# Shaping a minibinder against a Caloramator protein

The target is a putative Se/S carrier protein-like domain-containing protein from Caloramator mitchellensis, possibly one domain of it: MRNYILFTSYNNGLRLSSILKDSGIKHTISPTPRELSTCCGISIMYEKNDEDEIKRLVEEKKVEVLGFFTLDKEIKSFYK

The starting binder is an 85-residue helical minibinder: GPEESLRFSEDELAFLAALALQNDNEELYNLAKALLENGKASPADAKAMRRAIEAMMDENADDEDQAEHLAYLMEIVDAYEKKAA

Structure prediction before any mutation:
Amino acid sequence: MRNYILFTSYNNGLRLSSILKDSGIKHTISPTPRELSTCCGISIMYEKNDEDEIKRLVEEKKVEVLGFFTLDKEIKSFYK
Amino acid sequence: GPEESLRFSEDELAFLAALALQNDNEELYNLAKALLENGKASPADAKAMRRAIEAMMDENADDEDQAEHLAYLMEIVDAYEKKAA
Repeated sequence: MRNYILFTSYNNGLRLSSILKDSGIKHTISPTPRELSTCCGISIMYEKNDEDEIKRLVEEKKVEVLGFFTLDKEIKSFYK
Repeated sequence: GPEESLRFSEDELAFLAALALQNDNEELYNLAKALLENGKASPADAKAMRRAIEAMMDENADDEDQAEHLAYLMEIVDAYEKKAA
């Protein structure tokens, strides 16, 4: 399973990525999966074990996110 | 508008900026941010993007997901350069 954070604006995604990098939290910037695409085209993939810490940082730093989502690992519809 | 200029979508530019940030590529990051604000790529911008994407492809050769993302962006740059020629 893969865990994604989605955003309504790319600026929110870039801001959270910077915060996670500063906090030493492993994450990967990825195109938003088509199954989840209702907003901008970037998302953040993260490790489930870090979810509680990420949620705490989102609340503390007041980062606007659309939500936290989990999908099966066999996602093929990033761009098409 | 300038029908001769290729417009990258906001999603494409945002993804490019995010990849540049992840790879510490300040030049590409600044270019992508500027294009998000101004909306149009010049032929010189397309050449700069190609070089930066090629460098990131070399740096991420062992990462299949990143290689696929970079190849998609390269297709967009290729299409732009064909139309500009």

The site on the target includes a helix bearing Y10, L14, S18 and K21, strand residues T28 to P31, I42 and M45, and loops around G41 and from E74 to Y79. The structures and binding effects that follow, however plausible, are computed and not measured. Every mutation is in the binder, and each mutant is compared with the parent, the best design up to that point.

## The binder's first and fourth helices

Does the D11N mutant gain or lose affinity relative to the starting binder? It is predicted to gain. The starting design has no dependable placement, whereas N11, in helix 1, hydrogen-bonds to the backbone of target T32 and rests on target G41. A neutral amide can donate a hydrogen bond where a carboxylate cannot, which may be the advantage. This mutant becomes the parent.

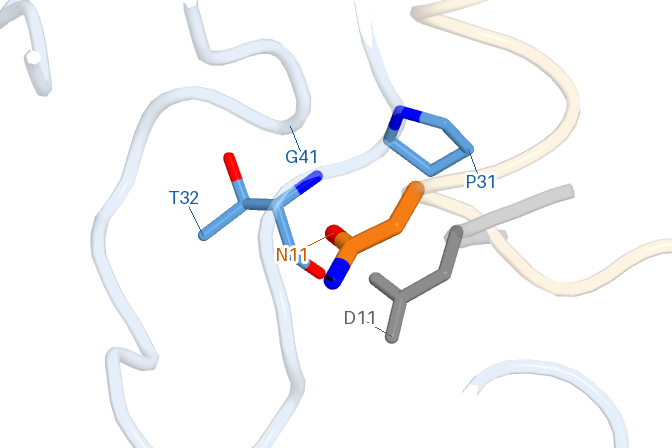
D11N near target P31, T32 and G41, with the old binder laid onto the new pose, the old side chain gray, the new one orange and target residues blue. Only one of the repeated predictions is pictured each time, with dashes for its possible hydrogen bonds; some don't hold up in repeat predictions, and the text doesn't count them.

Is H69F a gain or a loss for binding? Seemingly a loss, as modelled. In helix 4, H69 hydrogen-bonds to target S30 and Y79 while lying against them and P31, I75 and F78. Phenylalanine keeps a ring but cannot make those bonds, perhaps explaining why the mutant has no reliable pose.

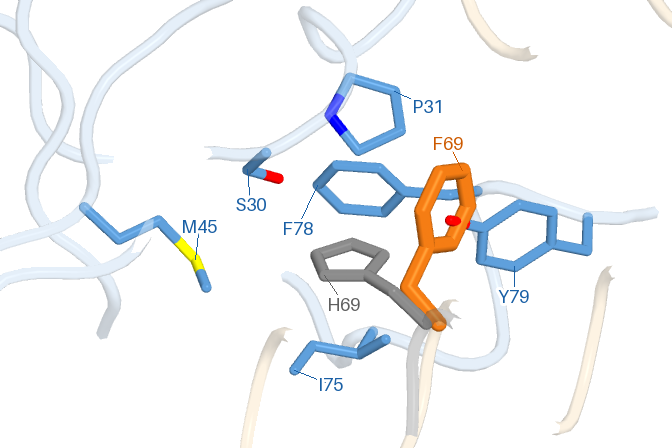
H69F laid onto the parent's pose, with target S30, P31, M45, I75, F78 and Y79.

Should we expect L21H to leave binding intact, or change it? Expect a change for the worse. L21, in helix 1, touches target Y10 and L14, and with histidine the pose becomes uncertain. A polar ring probably suits these greasy neighbours less well.

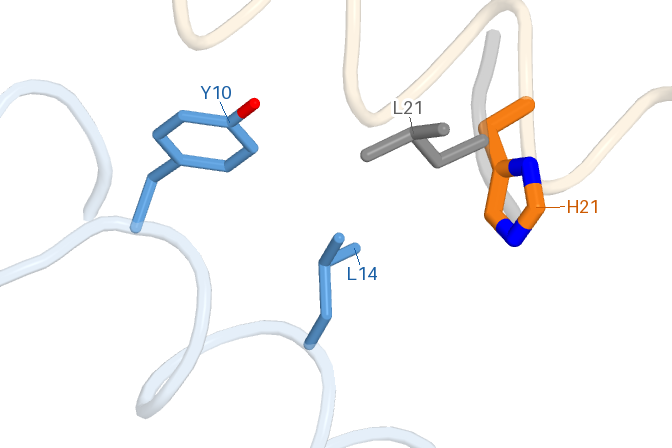
L21H beside target Y10 and L14.

In which direction does N11K push binding? Sharply downward, in the prediction. The amide that meets target T32 and G41 gives way to a long, charged chain, and no clear pose remains. With aspartate also faring poorly, this spot seems to prefer a compact, neutral group.

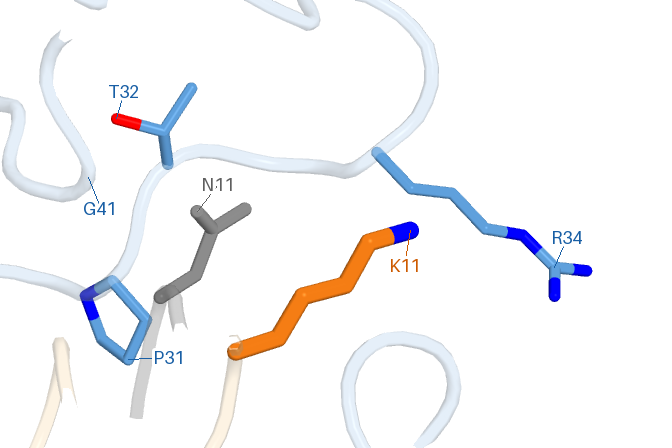
N11K laid onto the parent's pose, with target P31, T32, R34 and G41.

Does F15Q raise binding? It is computed to do so. F15, in helix 1, lies on target I29, S30 and P31, while Q15 meets P31 and I42 and hydrogen-bonds to the backbone of G41. The pose also shifts: binder E10 and A14 reach target Y10, A18 moves from target L14 to I29, and L21 and E12 leave target L14 and Y79 respectively. Both the new bond and the reseating may contribute. F15Q is carried forward.

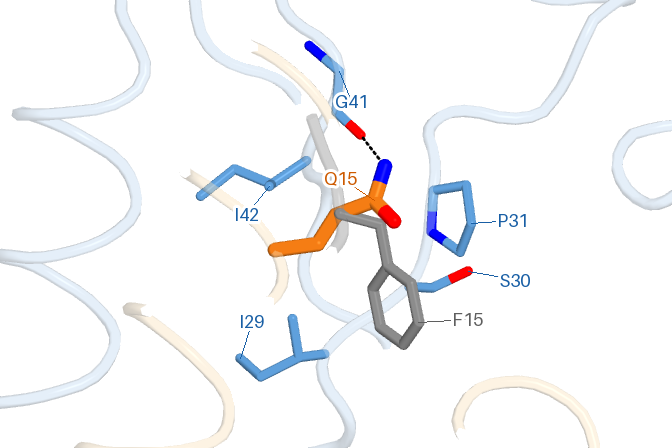
F15Q among target I29, S30, P31, G41 and I42.

## Helix 2 and the face of helix 1

Does the Y29F mutant bind more tightly than the parent? No, predicted binding is far weaker. Binder Y29, in helix 2, has no consistent contact with the target, yet removing its hydroxyl leaves the pose unresolved. The contacts do not explain this.

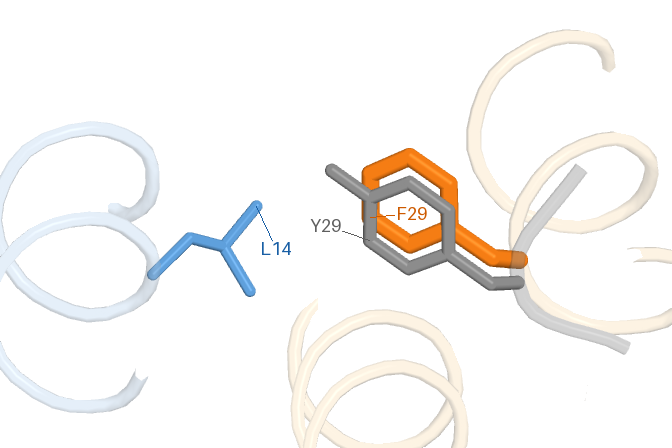
Y29F with target L14.

Does L21H lose or gain affinity in the shifted pose? It loses predicted affinity. Binder L21 now rests on target S18, and histidine keeps that contact and adds a hydrogen bond to it. An extra bond evidently need not help, perhaps because it only replaces bonds to water.

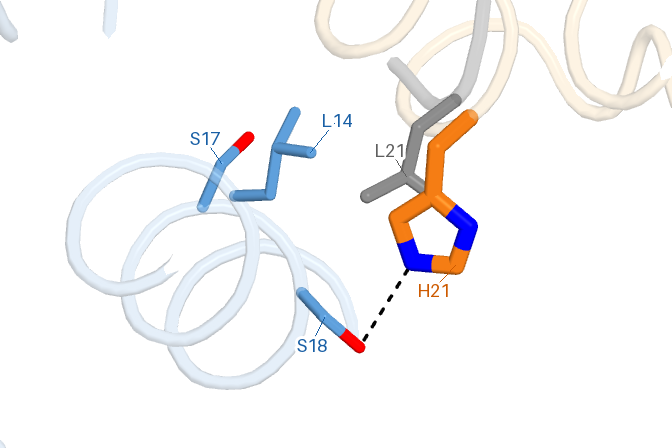
L21H near target L14, S17 and S18.

Would you call N38A a gain or a loss? The model suggests a large loss. Binder N38, in helix 2, makes no lasting target contact, but the alanine mutant has no trustworthy pose. An effect on the binder's own fold is possible, though the contacts offer no answer.

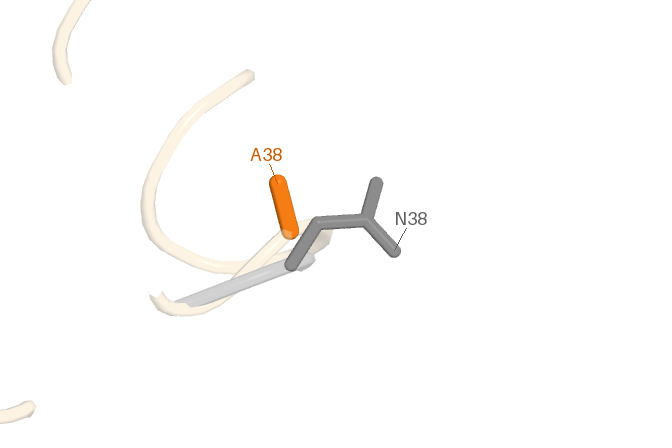
N38A, with no target residue close enough to be drawn.

Should A17I leave binding as it is, or change it? It is expected to change it much for the worse. A17, in helix 1, sits against target L14, and isoleucine leaves the binder without a settled placement. There may be room for little more than a methyl group.

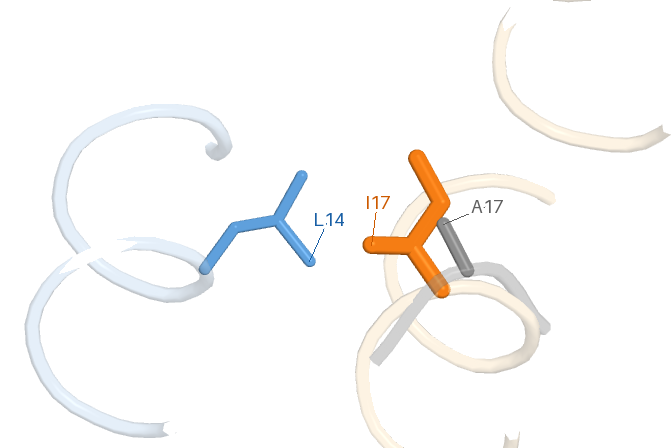
A17I laid onto the parent's pose, beside target L14.

Which way does A14I push binding? Steeply downward, as computed. Binder A14, a turn earlier, lies against target Y10, and the mutant has no convincing pose. Branched bulk plausibly keeps the helix from lying close.

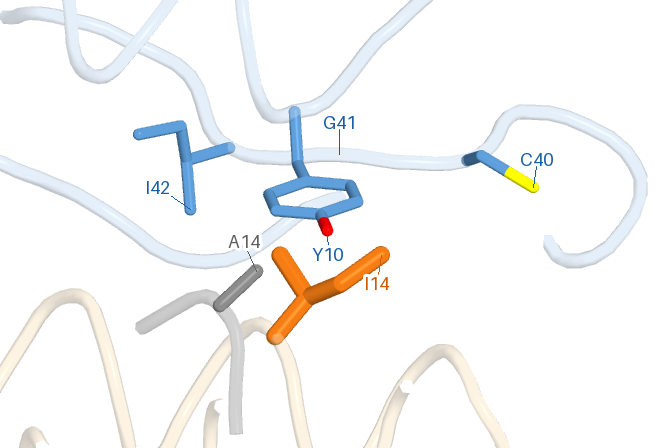
A14I near target Y10, C40, G41 and I42.

## Helix 4 and the target's central strand

Can you say whether Y72F raises binding? It doesn't; it greatly lowers predicted binding. Y72, in helix 4, leans on target Y79, and with phenylalanine the pose is in doubt. The hydroxyl has no hydrogen bond to the target in this parent, so the contacts leave the drop unexplained.

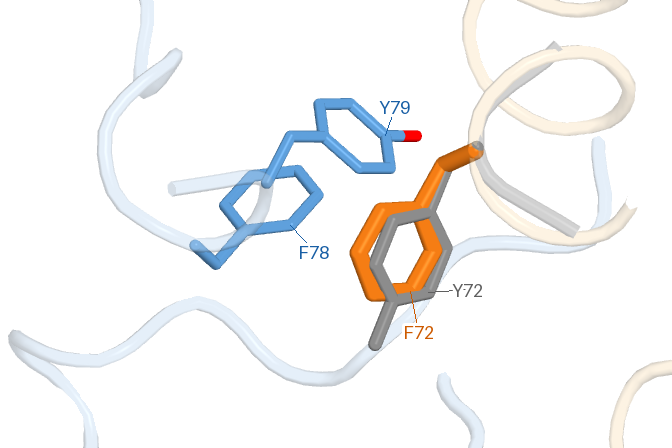
Y72F laid onto the parent's pose, with target F78 and Y79.

Does the D65E mutant hold the target more tightly? No, its modelled binding is much weaker. D65, in helix 4, forms a salt bridge with target R2. Glutamate keeps the charge but yields no reliable pose, so charge alone is apparently not enough.

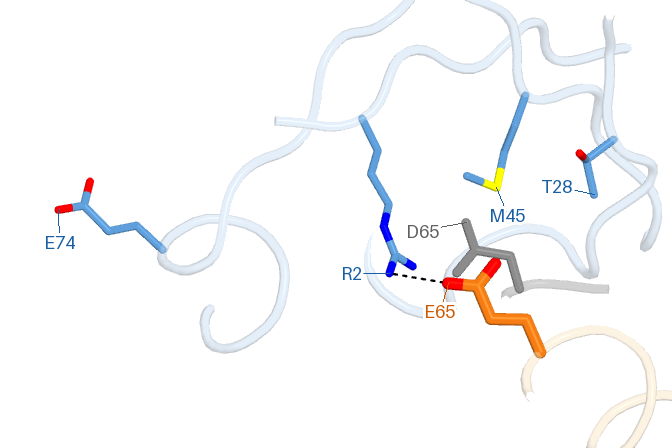
D65E near target R2, T28, M45 and E74.

Does Y72R lose or gain affinity relative to the parent? It is predicted to lose a great deal. A flexible cation replaces the ring that touches target Y79, and the placement becomes uncertain. Since phenylalanine also fares badly, tyrosine's ring and hydroxyl may both matter.

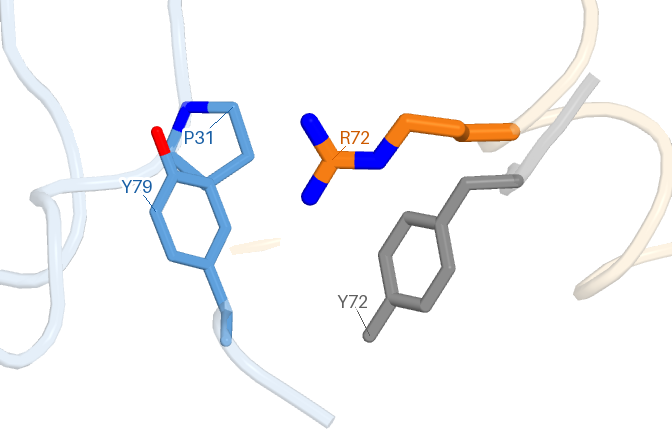
Y72R with target P31 and Y79.

In your view, is L19Q a gain or a loss? Seemingly neither; the prediction is a wash. L19, in helix 1, rests on target I29, which glutamine only grazes. Binder Q15 picks up I29, D65 meets target T28 and D63 pairs with target K26, while Q15 loses its bond to target G41 and E68 its salt bridge to target K76. These changes may cancel, and the parent keeps leucine.

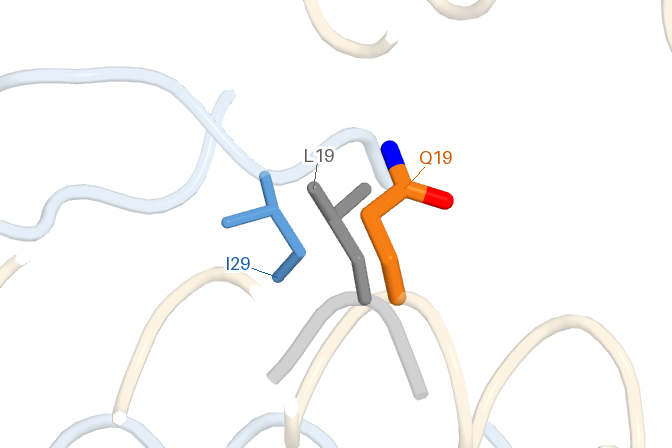
L19Q beside target I29.

Should we expect E10R and D65Y together to leave binding intact, or change it? Expect a change for the better. In helix 1, R10 only brushes target Y10, which E10 lay against. Y65 gives up the salt bridge with target R2 but nestles among target T28, S30, M45, E74, I75, K76 and F78, hydrogen-bonding to S30 and the backbone of I75.

Nearby, binder H69 and Y72 gain contacts with target F78, and L21 regains target L14, though H69 leaves target I29 and N11 loses a bond to the backbone of target G41. The tyrosine looks important, but this mutant cannot divide the credit. Both mutations enter the parent.

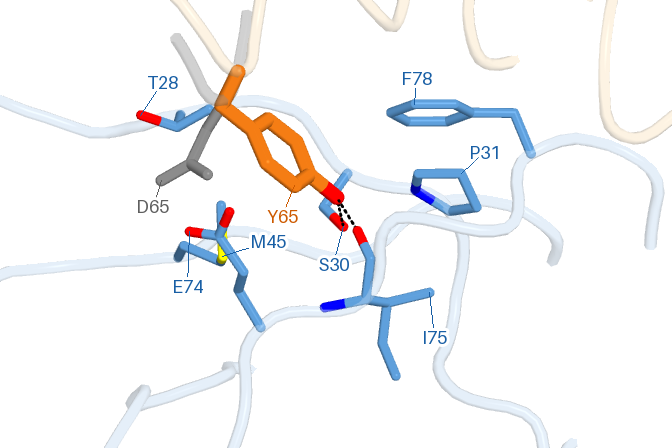
D65Y among target T28, S30, P31, M45, E74, I75 and F78.

## Along the target's helix and C-terminal loop

In which direction do E12Q and A14I together push binding? Far downward, by prediction. In helix 1, E12 skims target F78, whereas Q12 lies on target Y79. I14 reaches target I42 as well as Y10, and binder Q15 and Q22 gain contacts. However, A17 leaves target L14, and Y65 loses target E74 and its bond to I75. Given the earlier A14I result, crowding at position 14 is the likelier cause.

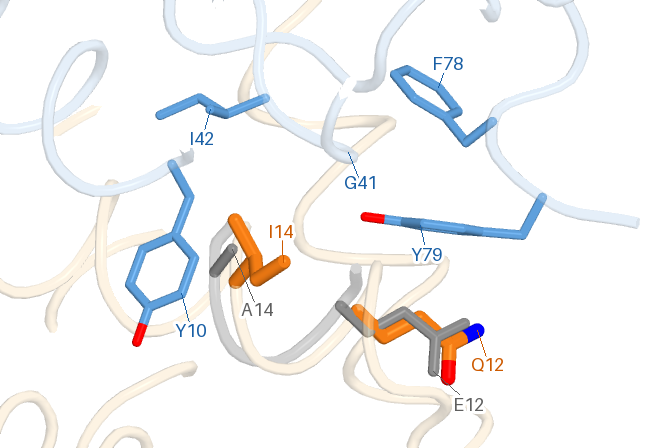
A14I and E12Q with target Y10, G41, I42, F78 and Y79.

Does Y65K raise binding? No, computed binding falls steeply. Of the tyrosine's many target partners, lysine keeps only M45, and it brings a positive charge close to target R2. Binder E68 loses its salt bridge to target K76, and H69 and Y72 lose contacts with target F78. Because R10 is still present, this supports a central role for Y65.

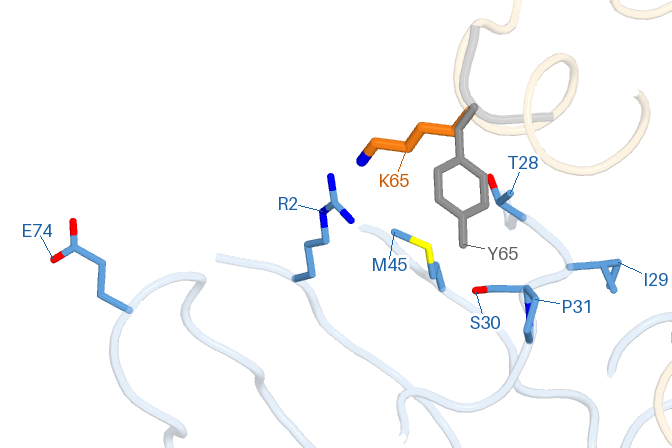
Y65K near target R2, T28, I29, S30, P31, M45 and E74.

Does the mutant with E12Q alone bind more tightly than the parent? Yes, it is predicted to. The side chain trades a glancing contact with target F78 for one with Y79. Binder E68 gains target F78, while L21 leaves target L14 and Y72 loses its bond to the backbone of F78. These shifts do not clearly explain the gain, but the result points to A14I as the liability in the double mutant. E12Q is kept.

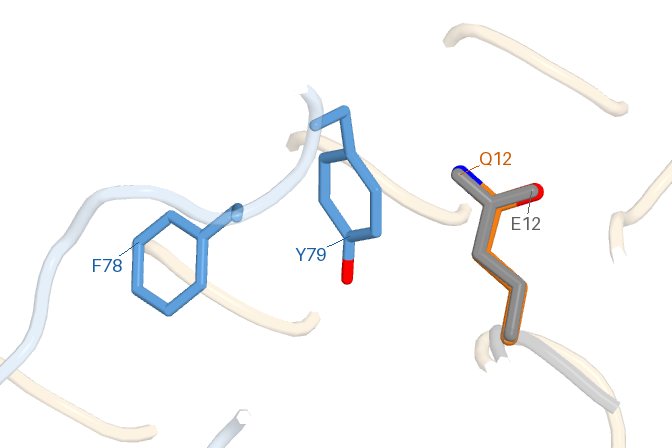
E12Q beside target F78 and Y79.

On this parent, does L21H lose or gain affinity? Its predicted affinity drops greatly. Histidine rests on target S18 as leucine does, its backbone hydrogen-bonds to target K21, and binder H69 gains target S30. The contacts do not account for the loss, but histidine trails leucine in all three settings, so the parent stands.

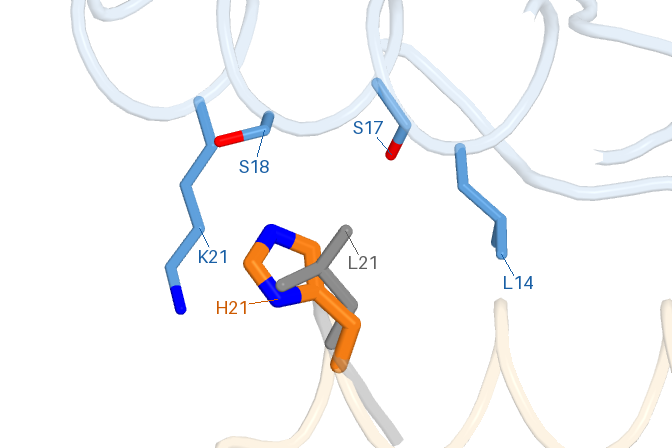
L21H near target L14, S17, S18 and K21.

## The assembled interface

The best design carries E10R, D11N, E12Q, F15Q and D65Y, with a confidently modelled interface and far better predicted binding than the start: GPEESLRFSRNQLAQLAALALQNDNEELYNLAKALLENGKASPADAKAMRRAIEAMMDENADDEYQAEHLAYLMEIVDAYEKKAA

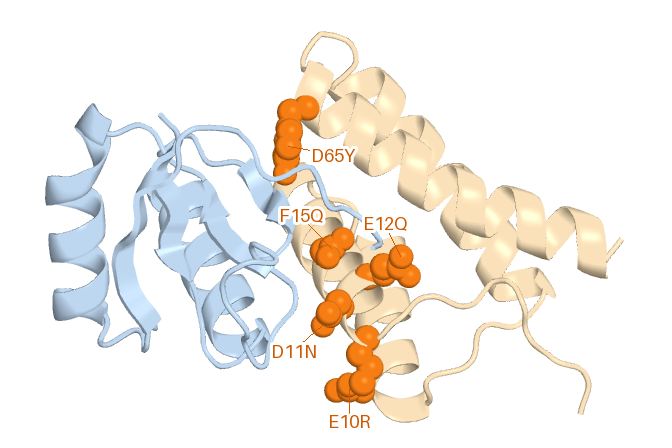
The whole final complex, with the target pale blue, the binder pale orange and side chains that differ from the start as orange spheres.

The predictions favor a binder that engages this target mainly through two helices. On helix 1, they favor neutral amides at 11, 12 and 15, with Q15 bonding to the backbone of target G41. Small alanines at 14 and 17 suit target Y10 and L14, and leucine at 21 suits the spot over target S18. Binder A18 and L19 cover target I29, although 19 tolerates glutamine. At the rim, binder Q22 bonds to the backbone of target H27, D24 pairs with target K21, and L36 touches target Y10.

On helix 4, they favor rings that also carry polar groups: Y65 bonded to target S30 and I75, H69 against target P31 and F78, and Y72 against target F78 and Y79. Binder E68 adds a salt bridge to target K76.

The models argue against charge at 11 or 65, branched bulk at 14 or 17, histidine at 21, phenylalanine at 69 or 72, and arginine at 72. They also favor keeping binder Y29 and N38, even though neither makes steady contact with the target.